Mutating a nanobody against a bacterial PTS IIA component

The target is the IIA component of a glucose-subfamily PTS system from Erysipelotrichaceae.

Target sequence: MKLMFKNLFKPKPVDFAAPFKGRIMTLDEVPDPVFSSKSMGDGFALEMLEGKVLSPVSGKIVAVFPTGHAIGIKADDRNEYLIHLGLDTVNFKGEGFAVHVVLDQRVNPGDPLVDVDLEFFKKHKVSMVCPILVVNANSRKIRLLKEGVVQSQEKDFLAITA

Starting nanobody, numbered sequentially along the chain: EVQLVESGGRLVRTGGSLRLSCAASGFTSSIGTMGWFRQAPGKEREVVAAIGWNFSISWHADFVKGRFTISRDNAKNTVYLQMNSLKPEDTAVYYCAASTLDDISTSAKDYDYWGQGTQVTVSS

Co-folded model of the target and the binder:
Amino acid sequence: MKLMFKNLFKPKPVDFAAPFKGRIMTLDEVPDPVFSSKSMGDGFALEMLEGKVLSPVSGKIVAVFPTGHAIGIKADDRNEYLIHLGLDTVNFKGEGFAVHVVLDQRVNPGDPLVDVDLEFFKKHKVSMVCPILVVNANSRKIRLLKEGVVQSQEKDFLAITA
Amino acid sequence: EVQLVESGGRLVRTGGSLRLSCAASGFTSSIGTMGWFRQAPGKEREVVAAIGWNFSISWHADFVKGRFTISRDNAKNTVYLQMNSLKPEDTAVYYCAASTLDDISTSAKDYDYWGQGTQVTVSS
Repeated sequence: MKLMFKNLFKPKPVDFAAPFKGRIMTLDEVPDPVFSSKSMGDGFALEMLEGKVLSPVSGKIVAVFPTGHAIGIKADDRNEYLIHLGLDTVNFKGEGFAVHVVLDQRVNPGDPLVDVDLEFFKKHKVSMVCPILVVNANSRKIRLLKEGVVQSQEKDFLAITA
Repeated sequence: EVQLVESGGRLVRTGGSLRLSCAASGFTSSIGTMGWFRQAPGKEREVVAAIGWNFSISWHADFVKGRFTISRDNAKNTVYLQMNSLKPEDTAVYYCAASTLDDISTSAKDYDYWGQGTQVTVSS
């Protein structure tokens, strides 16, 4: 009875598949005020455990940063995501990233976006905490439905509520 | 070479509003990010807000959140700071800055070009 009623009140997950195997973090836990302030939108982060970054959604690539450290995707459900790979990784000027997409490209969940050389960033003692922002969230809030580790392409851990 | 010229700084009363402008000229195709910084007497220069030039992402410091809004007009090579609900502690010289990095930064050392500053004074 109690467990059944809890399930009836859970927010519906957004259609979003984890872009890589990672440890879930809230934005408040990200050690970078650019992200933890939520000024660029609400979101969460994944501490990267595997370096193959795959599309989390069906949509269109709307930004590929020249260094490959960030990818913007406009999903078919109209949510706009910014996936920022690591913290301060722009300073490596593209080293450690192999980008597989271009601006305006259509993608589906599981399509390759970026290969990240995790050993390279580990050797340079770089944080691979990866903020994932809903840049057009407006007044909507991100809800994490799970703690701990998500597998690549795992679904049903994220909701976006009014 | 990028040149930045700020304008709009003046004396305003507490609770008032003010809009700062920063016109960029020169080799503006190299700009990745623009920012507003401020420096009050006897204090260090601090970031107020920043905006991506080629992607619509903006950032605001917590002490101005809900009161100040950064915006841009790429056709005019101009960035703006709309300042509402001004307080005496907002009194400072406001500087426009530009970076060639395509990422938001809150550190002054990441900004390559700076304006001369415009004085904002908020009276009680």

All structures and binding effects described here are computed with a model, and none is measured.

The binder with p.Ser58Phe is predicted to bind less avidly than the starting design, which serves as the first template. Ser58, in the binder's CDR2 loop, only grazes the target's Ser39 and Met40. With phenylalanine there, the model cannot place the binder reliably. A large ring may be hard to accommodate so close to the target surface, though there are no dependable new contacts to confirm that. Serine stays.

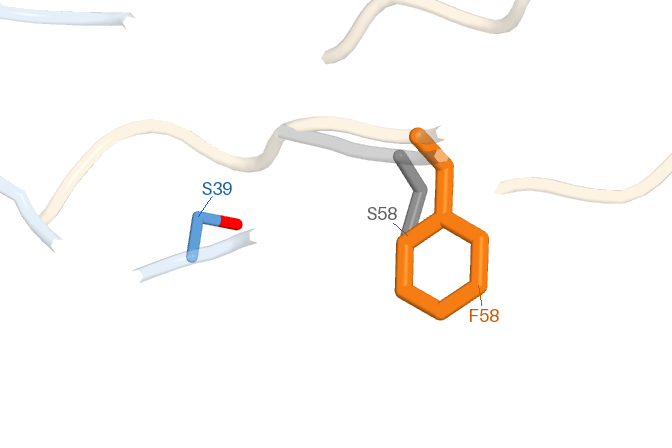
The p.Ser58Phe site beside target Ser39, with the old side chain in gray, the new one in orange and the target in blue. Only one of the repeated predictions is pictured each time, with dashes for its possible hydrogen bonds; a bond that most other predictions lack is treated as absent in the text.

Carrying p.Ile57Ala + p.Thr100Ile, the nanobody is expected to be a weaker binder than the template. Ile57 of CDR2 rests against the target's Met40 and Leu82, while Thr100 of CDR3 has no lasting contact. The variant has no trustworthy docked position. Trimming isoleucine to a methyl group plausibly leaves a hydrophobic patch uncovered, but this pair alone cannot show which mutation is responsible. Neither is kept.

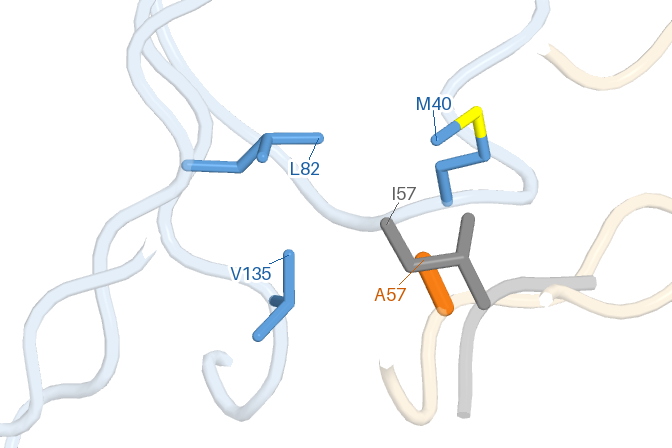
The p.Ile57Ala site with target Met40, Leu82 and Val135.

With p.Ile104Phe installed, the nanobody is modelled as an inferior binder. In the template, Ile104 of CDR3 lies against Val34 in a target helix, and after the swap the binding arrangement becomes uncertain. Both side chains are hydrophobic, so the likely problem is shape: a broad, flat ring may not fit where a compact branched chain does. The template is unchanged.

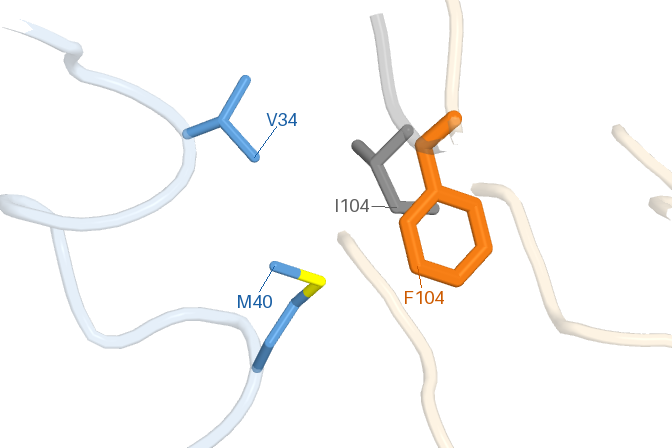
The p.Ile104Phe site with target Val34 and Met40.

Given p.Phe55Tyr, predicted binding rises sharply. Phe55 of CDR2 sits against the target's Ala63 and Phe65. Tyrosine preserves those contacts, reaches target Leu82 and forms a hydrogen bond to target Glu80. Elsewhere, binder Ile104 picks up target Met40, and binder Trp59 loses its hydrogen bond to the backbone of target Val34. A reasonable reading is that the hydroxyl adds a polar anchor while the ring goes on covering nonpolar surface. This variant becomes the template.

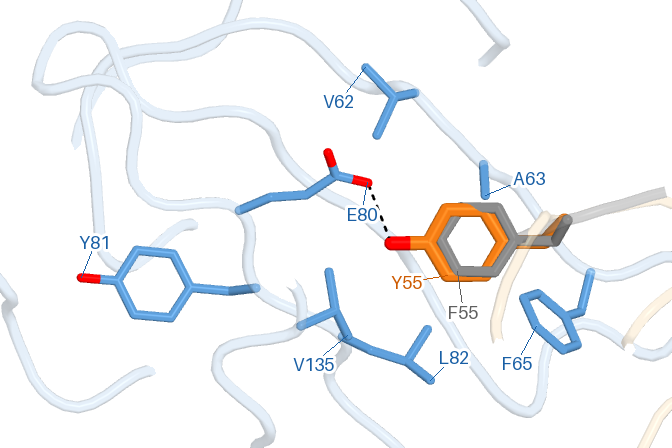
The p.Phe55Tyr site among target residues including Ala63, Phe65, Glu80 and Leu82.

The computed outcome for p.Asp102Val + p.Asp103Gly, set against the template, is a large loss. Both aspartates belong to CDR3. Asp102 leans on the target's Phe65 and Pro66, while Asp103 hydrogen-bonds to target His69 and His84 and nestles against those rings and Val90. The model finds no convincing complex for the variant. A carboxylate is a good partner for histidine NH groups, and glycine both removes it and loosens the loop, although the valine could also contribute. Both aspartates stay.

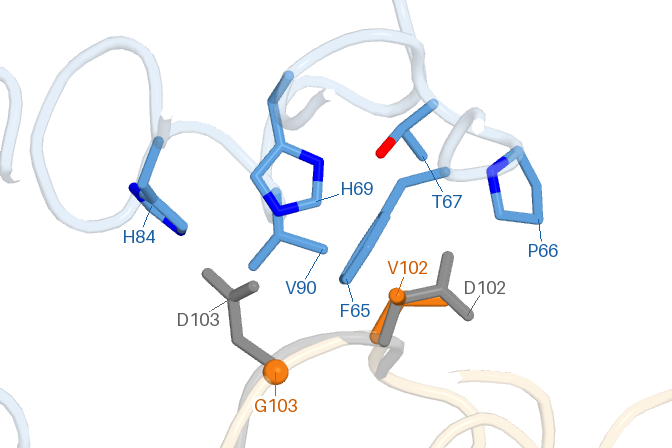
The p.Asp102Val + p.Asp103Gly variant laid onto the earlier design's pose, near target Phe65, Pro66, His69, His84 and Val90.

The mutation p.Ser107Lys improves predicted affinity for the target. Neither the old serine nor the new lysine at this CDR3 position touches the target consistently, so the contacts do not explain the gain. Lysine adds length and positive charge, which might act through the loop's conformation or through longer-range electrostatics. Lys107 joins Tyr55 in the template.

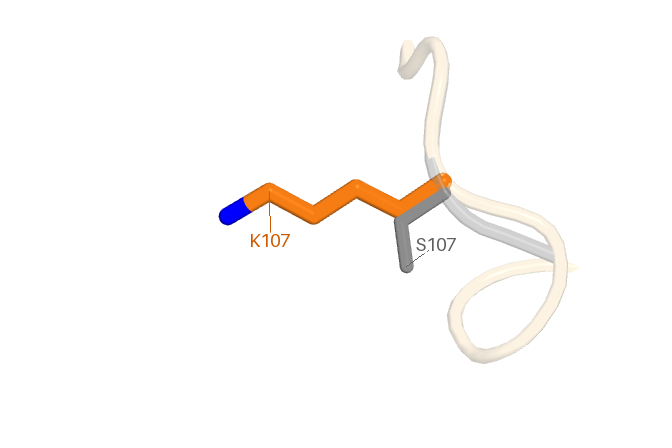
The p.Ser107Lys site, with no target residue near enough to draw.

The binder with p.Asp103Glu should, by the model's estimate, bind far less avidly than the template. Asp103 engages the target's His69, His84 and Val90, whereas the glutamate version cannot be docked with any certainty. The charge is the same, but the side chain is one methylene longer. In this template, the extra reach may put the carboxylate out of register with the histidines. Aspartate is retained.

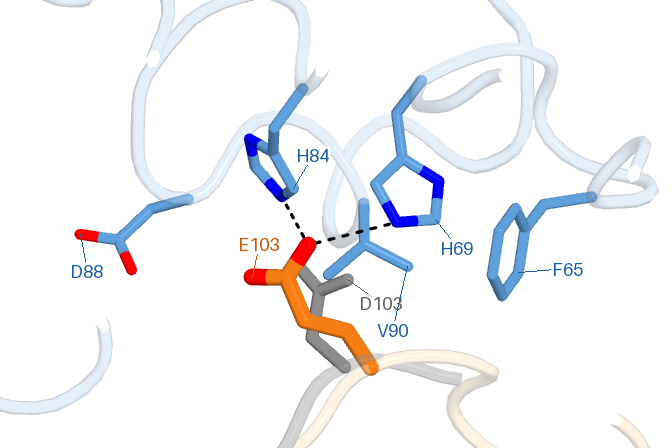
The p.Asp103Glu site with target Phe65, His69, His84, Asp88 and Val90.

Carrying p.Trp59Tyr, the nanobody is predicted to be a much weaker binder than the template. Trp59 of CDR2 spreads over the target's Val34, Ser39 and Met40 and hydrogen-bonds to its Ser37. Tyrosine still meets Val34 and Ser39 but gives up the rest. The effects travel, too: binder Tyr55 loses target Glu80 and Leu82, and binder Ile104 loses target Met40. The broad indole, with its NH donor, seems to seat the binder in a way the smaller ring cannot. Tryptophan stays.

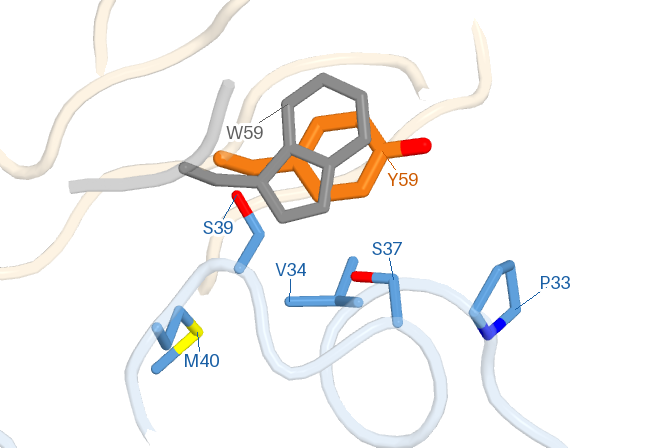
The p.Trp59Tyr site with target Pro33, Val34, Ser37, Ser39 and Met40.

With p.Trp59Pro installed, the nanobody is expected to prove a far inferior binder. No credible bound arrangement emerges to replace the tryptophan's hold on target Val34, Ser37, Ser39 and Met40. Proline offers neither an aromatic face nor a hydrogen-bond donor, and it restricts the backbone, so it may disturb CDR2 as well as strip away contact. The template keeps Trp59.

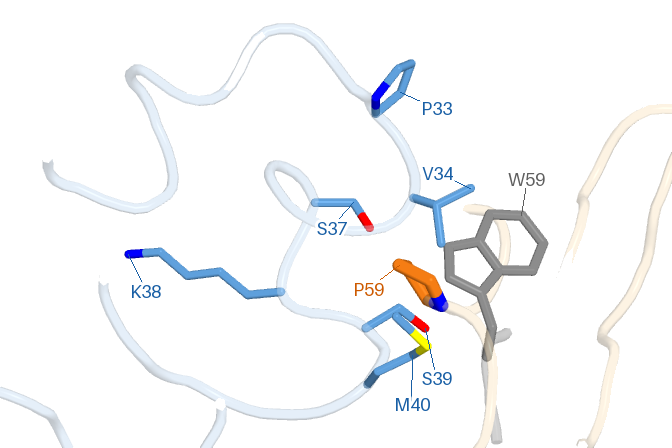
The p.Trp59Pro variant laid onto the earlier design's pose, near target Val34, Ser37, Ser39 and Met40.

Given p.Met34Val + p.Gly52Phe, modelled binding rises. Binder position 34, in CDR1, makes no regular target contact as either residue. Gly52 of CDR2 makes none either, but the new Phe52 lies against the target's Phe65. Binder Tyr55 exchanges its contacts with target Glu80 and Leu82 for a hydrogen bond to the backbone of target Val64. The backbone of binder Asp102 gains a hydrogen bond to target His69, while binder Leu101 leaves target Val90. The new meeting of aromatic rings is an attractive explanation, but the mutations arrive together and share the credit. Both enter the template.

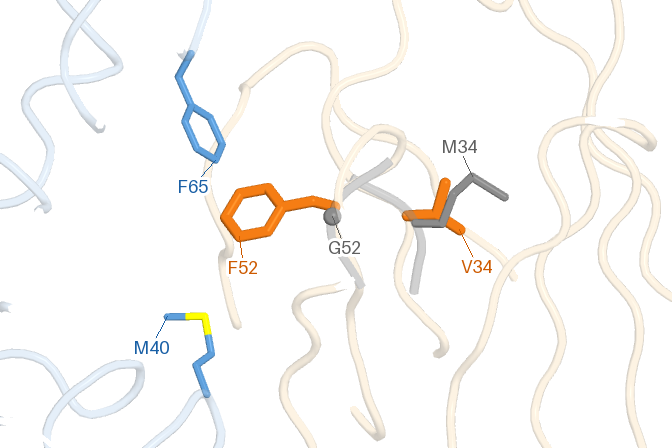
The p.Met34Val + p.Gly52Phe sites with target Met40 and Phe65.

The predicted outcome for p.Phe52Tyr + p.Asp103Glu, compared with the new template, is a wash. Tyr52 rests on target Phe65 as phenylalanine does, and binder Asp102 now touches that ring too. Glu103 reproduces the aspartate's hydrogen bonds to target His69 and His84 and its packing against His84 and Val90. The glutamate that is so costly in an earlier template is therefore tolerated here. Perhaps an aromatic residue at binder position 52 steadies the complex enough to absorb the longer chain. The pair is not adopted.

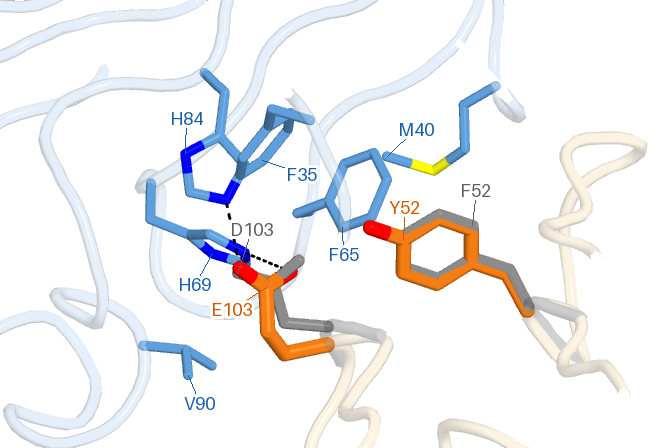
The p.Phe52Tyr + p.Asp103Glu sites with target residues including Phe65, His69, His84 and Val90.

The mutation p.Thr100Ile leaves computed affinity about where it is. This CDR3 position has no persistent target contact before or after. Elsewhere, the binder's framework Lys65 gains a hydrogen bond to the backbone of target Ser37, and binder Asp102 meets target Phe65, without a clear benefit. The result points to p.Ile57Ala as the likelier cause of the earlier paired loss, although the template has changed since then. Thr100 stays.

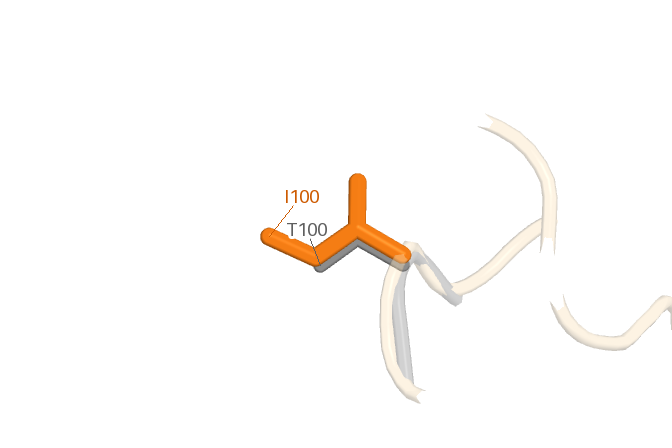
The p.Thr100Ile site, with no target residue close enough to show.

The binder with p.Tyr55Asn is expected to bind less avidly than the template. Tyr55 covers the target's Ala63 and Phe65 and hydrogen-bonds to the backbone of its Val64. Asparagine merely brushes Phe65, and a new contact between that target residue and binder Asp102 does not make up the difference. A short polar side chain apparently cannot replace the reach and surface of a ring. Tyrosine is kept.

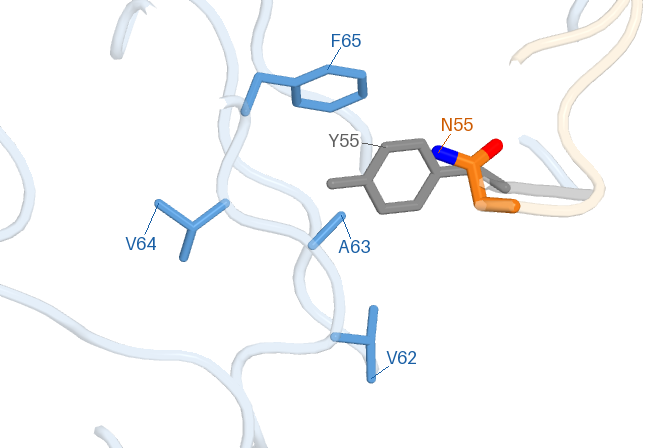
The p.Tyr55Asn site with target Val62, Ala63, Val64 and Phe65.

Carrying p.Val34Met + p.Tyr55Phe, the nanobody is predicted to bind much as the template does. Both mutations restore starting residues. Binder Met34, like the valine, has no stable target contact. Phe55 still covers target Ala63 and Phe65 but lacks the hydrogen bond to the target's Val64 backbone. The hydroxyl that brings a large predicted gain earlier thus seems less important with Phe52 present, though the two reversions could be offsetting each other. The template retains Val34 and Tyr55.

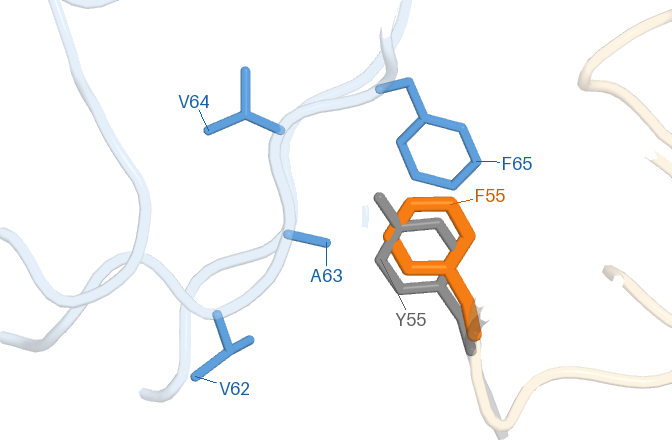
The p.Tyr55Phe site with target Val62, Ala63, Val64 and Phe65.

With p.Ile104Leu installed, the nanobody is computed to be an inferior binder. Ile104 touches target Val34, whereas leucine touches target Met40 instead. The side chains are isomers, so this is a matter of where the chain branches. Together with the phenylalanine result, it suggests that isoleucine's particular shape suits the surface at target Val34, and that hydrophobicity alone is insufficient. Isoleucine stays.

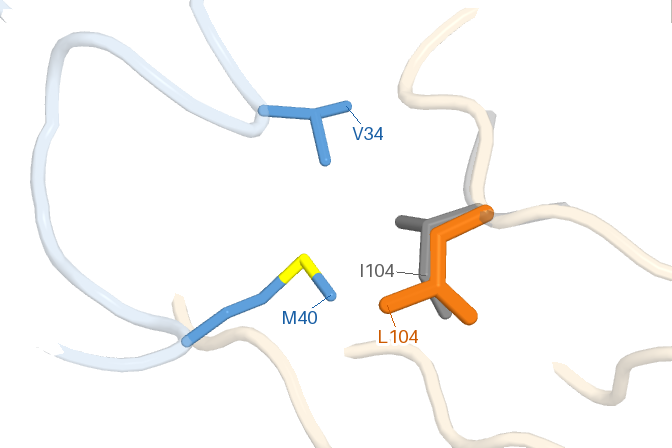
The p.Ile104Leu site with target Val34 and Met40.

Given p.Thr106Asp, predicted binding stays roughly level. Thr106 of CDR3 only skims target Val34, and aspartate settles more closely against it. Binder Tyr55 switches its hydrogen bond from the target's Val64 backbone back to Glu80, and binder Leu101 regains target Val90. A carboxylate has little to gain from a nonpolar valine, and the tyrosine simply trades partners, which may be why so little changes. The mutation is not carried forward.

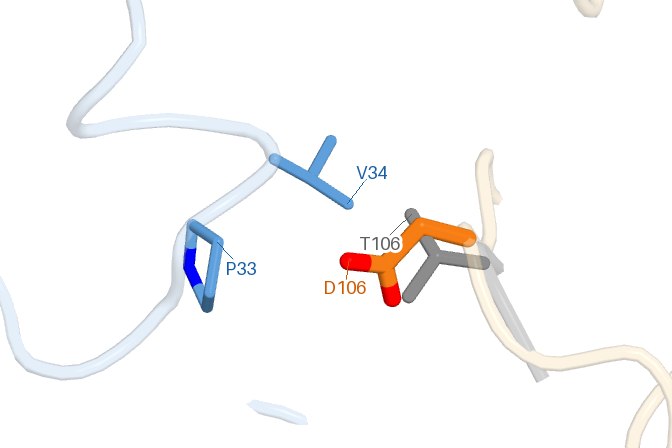
The p.Thr106Asp site with target Pro33 and Val34.

The modelled outcome for p.Phe52His + p.Asp103Ser, relative to the template, is a heavy loss. In the template, Phe52 meets target Phe65, and Asp103 bridges target His69 and His84 beside Val90. The variant's position on the target is unresolved. Serine is short and uncharged, so it probably cannot bridge the histidines as an acidic side chain can, but the more polar ring at binder position 52 may share the blame. Neither mutation is kept.

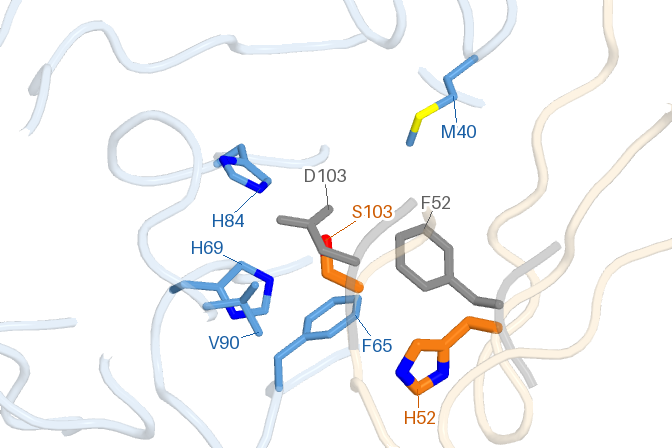
The p.Phe52His + p.Asp103Ser sites with target Met40, Phe65, His69, His84 and Val90.

On its own, p.Phe52His weakens predicted affinity. Histidine maintains the phenylalanine's contact with target Phe65, while binder Ile57 gains contact with that same ring and binder Asp103 presses against target His69. Even so, a smaller, more polar ring is probably a poorer partner for Phe65 than phenylalanine or tyrosine. The loss is milder than with the preceding pair, which implies that p.Asp103Ser carries a cost of its own. Phe52 stays.

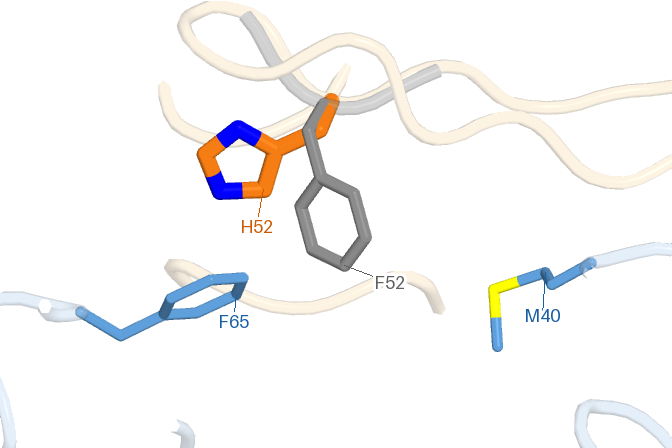
The p.Phe52His site with target Met40 and Phe65.

The best design overall carries p.Met34Val + p.Gly52Phe + p.Phe55Tyr + p.Ser107Lys. It is predicted to bind far better than the starting nanobody, and its interface is modelled with confidence.

Final sequence: EVQLVESGGRLVRTGGSLRLSCAASGFTSSIGTVGWFRQAPGKEREVVAAIFWNYSISWHADFVKGRFTISRDNAKNTVYLQMNSLKPEDTAVYYCAASTLDDISTKAKDYDYWGQGTQVTVSS

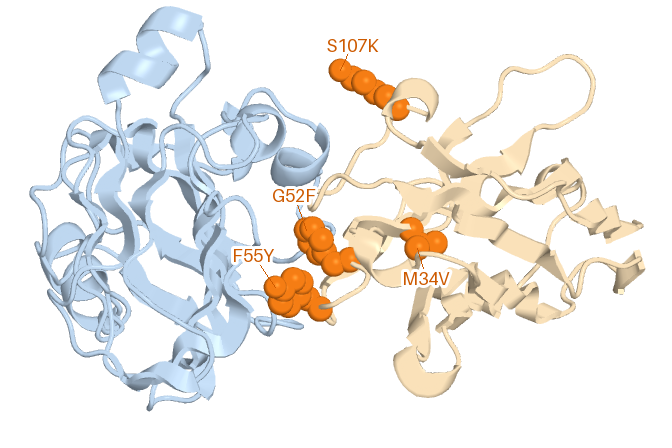
The whole final complex, with the target in pale blue, the binder in pale orange and the side chains that differ from the start as orange spheres.

For this target, the predictions favor a binder that covers nonpolar surface with CDR2 and presents an acid from CDR3. Around target Phe65 and Ala63, they favor six-membered aromatic rings at binder positions 52 and 55, with the value of the Tyr55 hydroxyl apparently depending on the rest of the design. Binder Ile57 supplies aliphatic bulk against target Met40, Leu82 and Val135. Tryptophan is preferred at binder position 59, where it spans target Val34, Ser39 and Met40 and hydrogen-bonds to Ser37, while the neighboring framework His60 holds target Ser39 through a backbone hydrogen bond.

In CDR3, the predictions favor a carboxylate at position 103 facing target His69 and His84. Aspartate is the safer choice, since glutamate is tolerated only in a later design with Tyr52. Binder Asp102 supports it by resting on target Pro66 and bonding through its backbone to His69, and isoleucine is preferred at binder position 104 against target Val34. Binder Lys107 helps predicted binding for reasons the contacts do not reveal. The changes to avoid are replacing Trp59, removing the acid at 103, putting smaller polar residues at 52 or 55, reshaping Ile104, adding a bulky ring at 58 and, probably, shortening Ile57.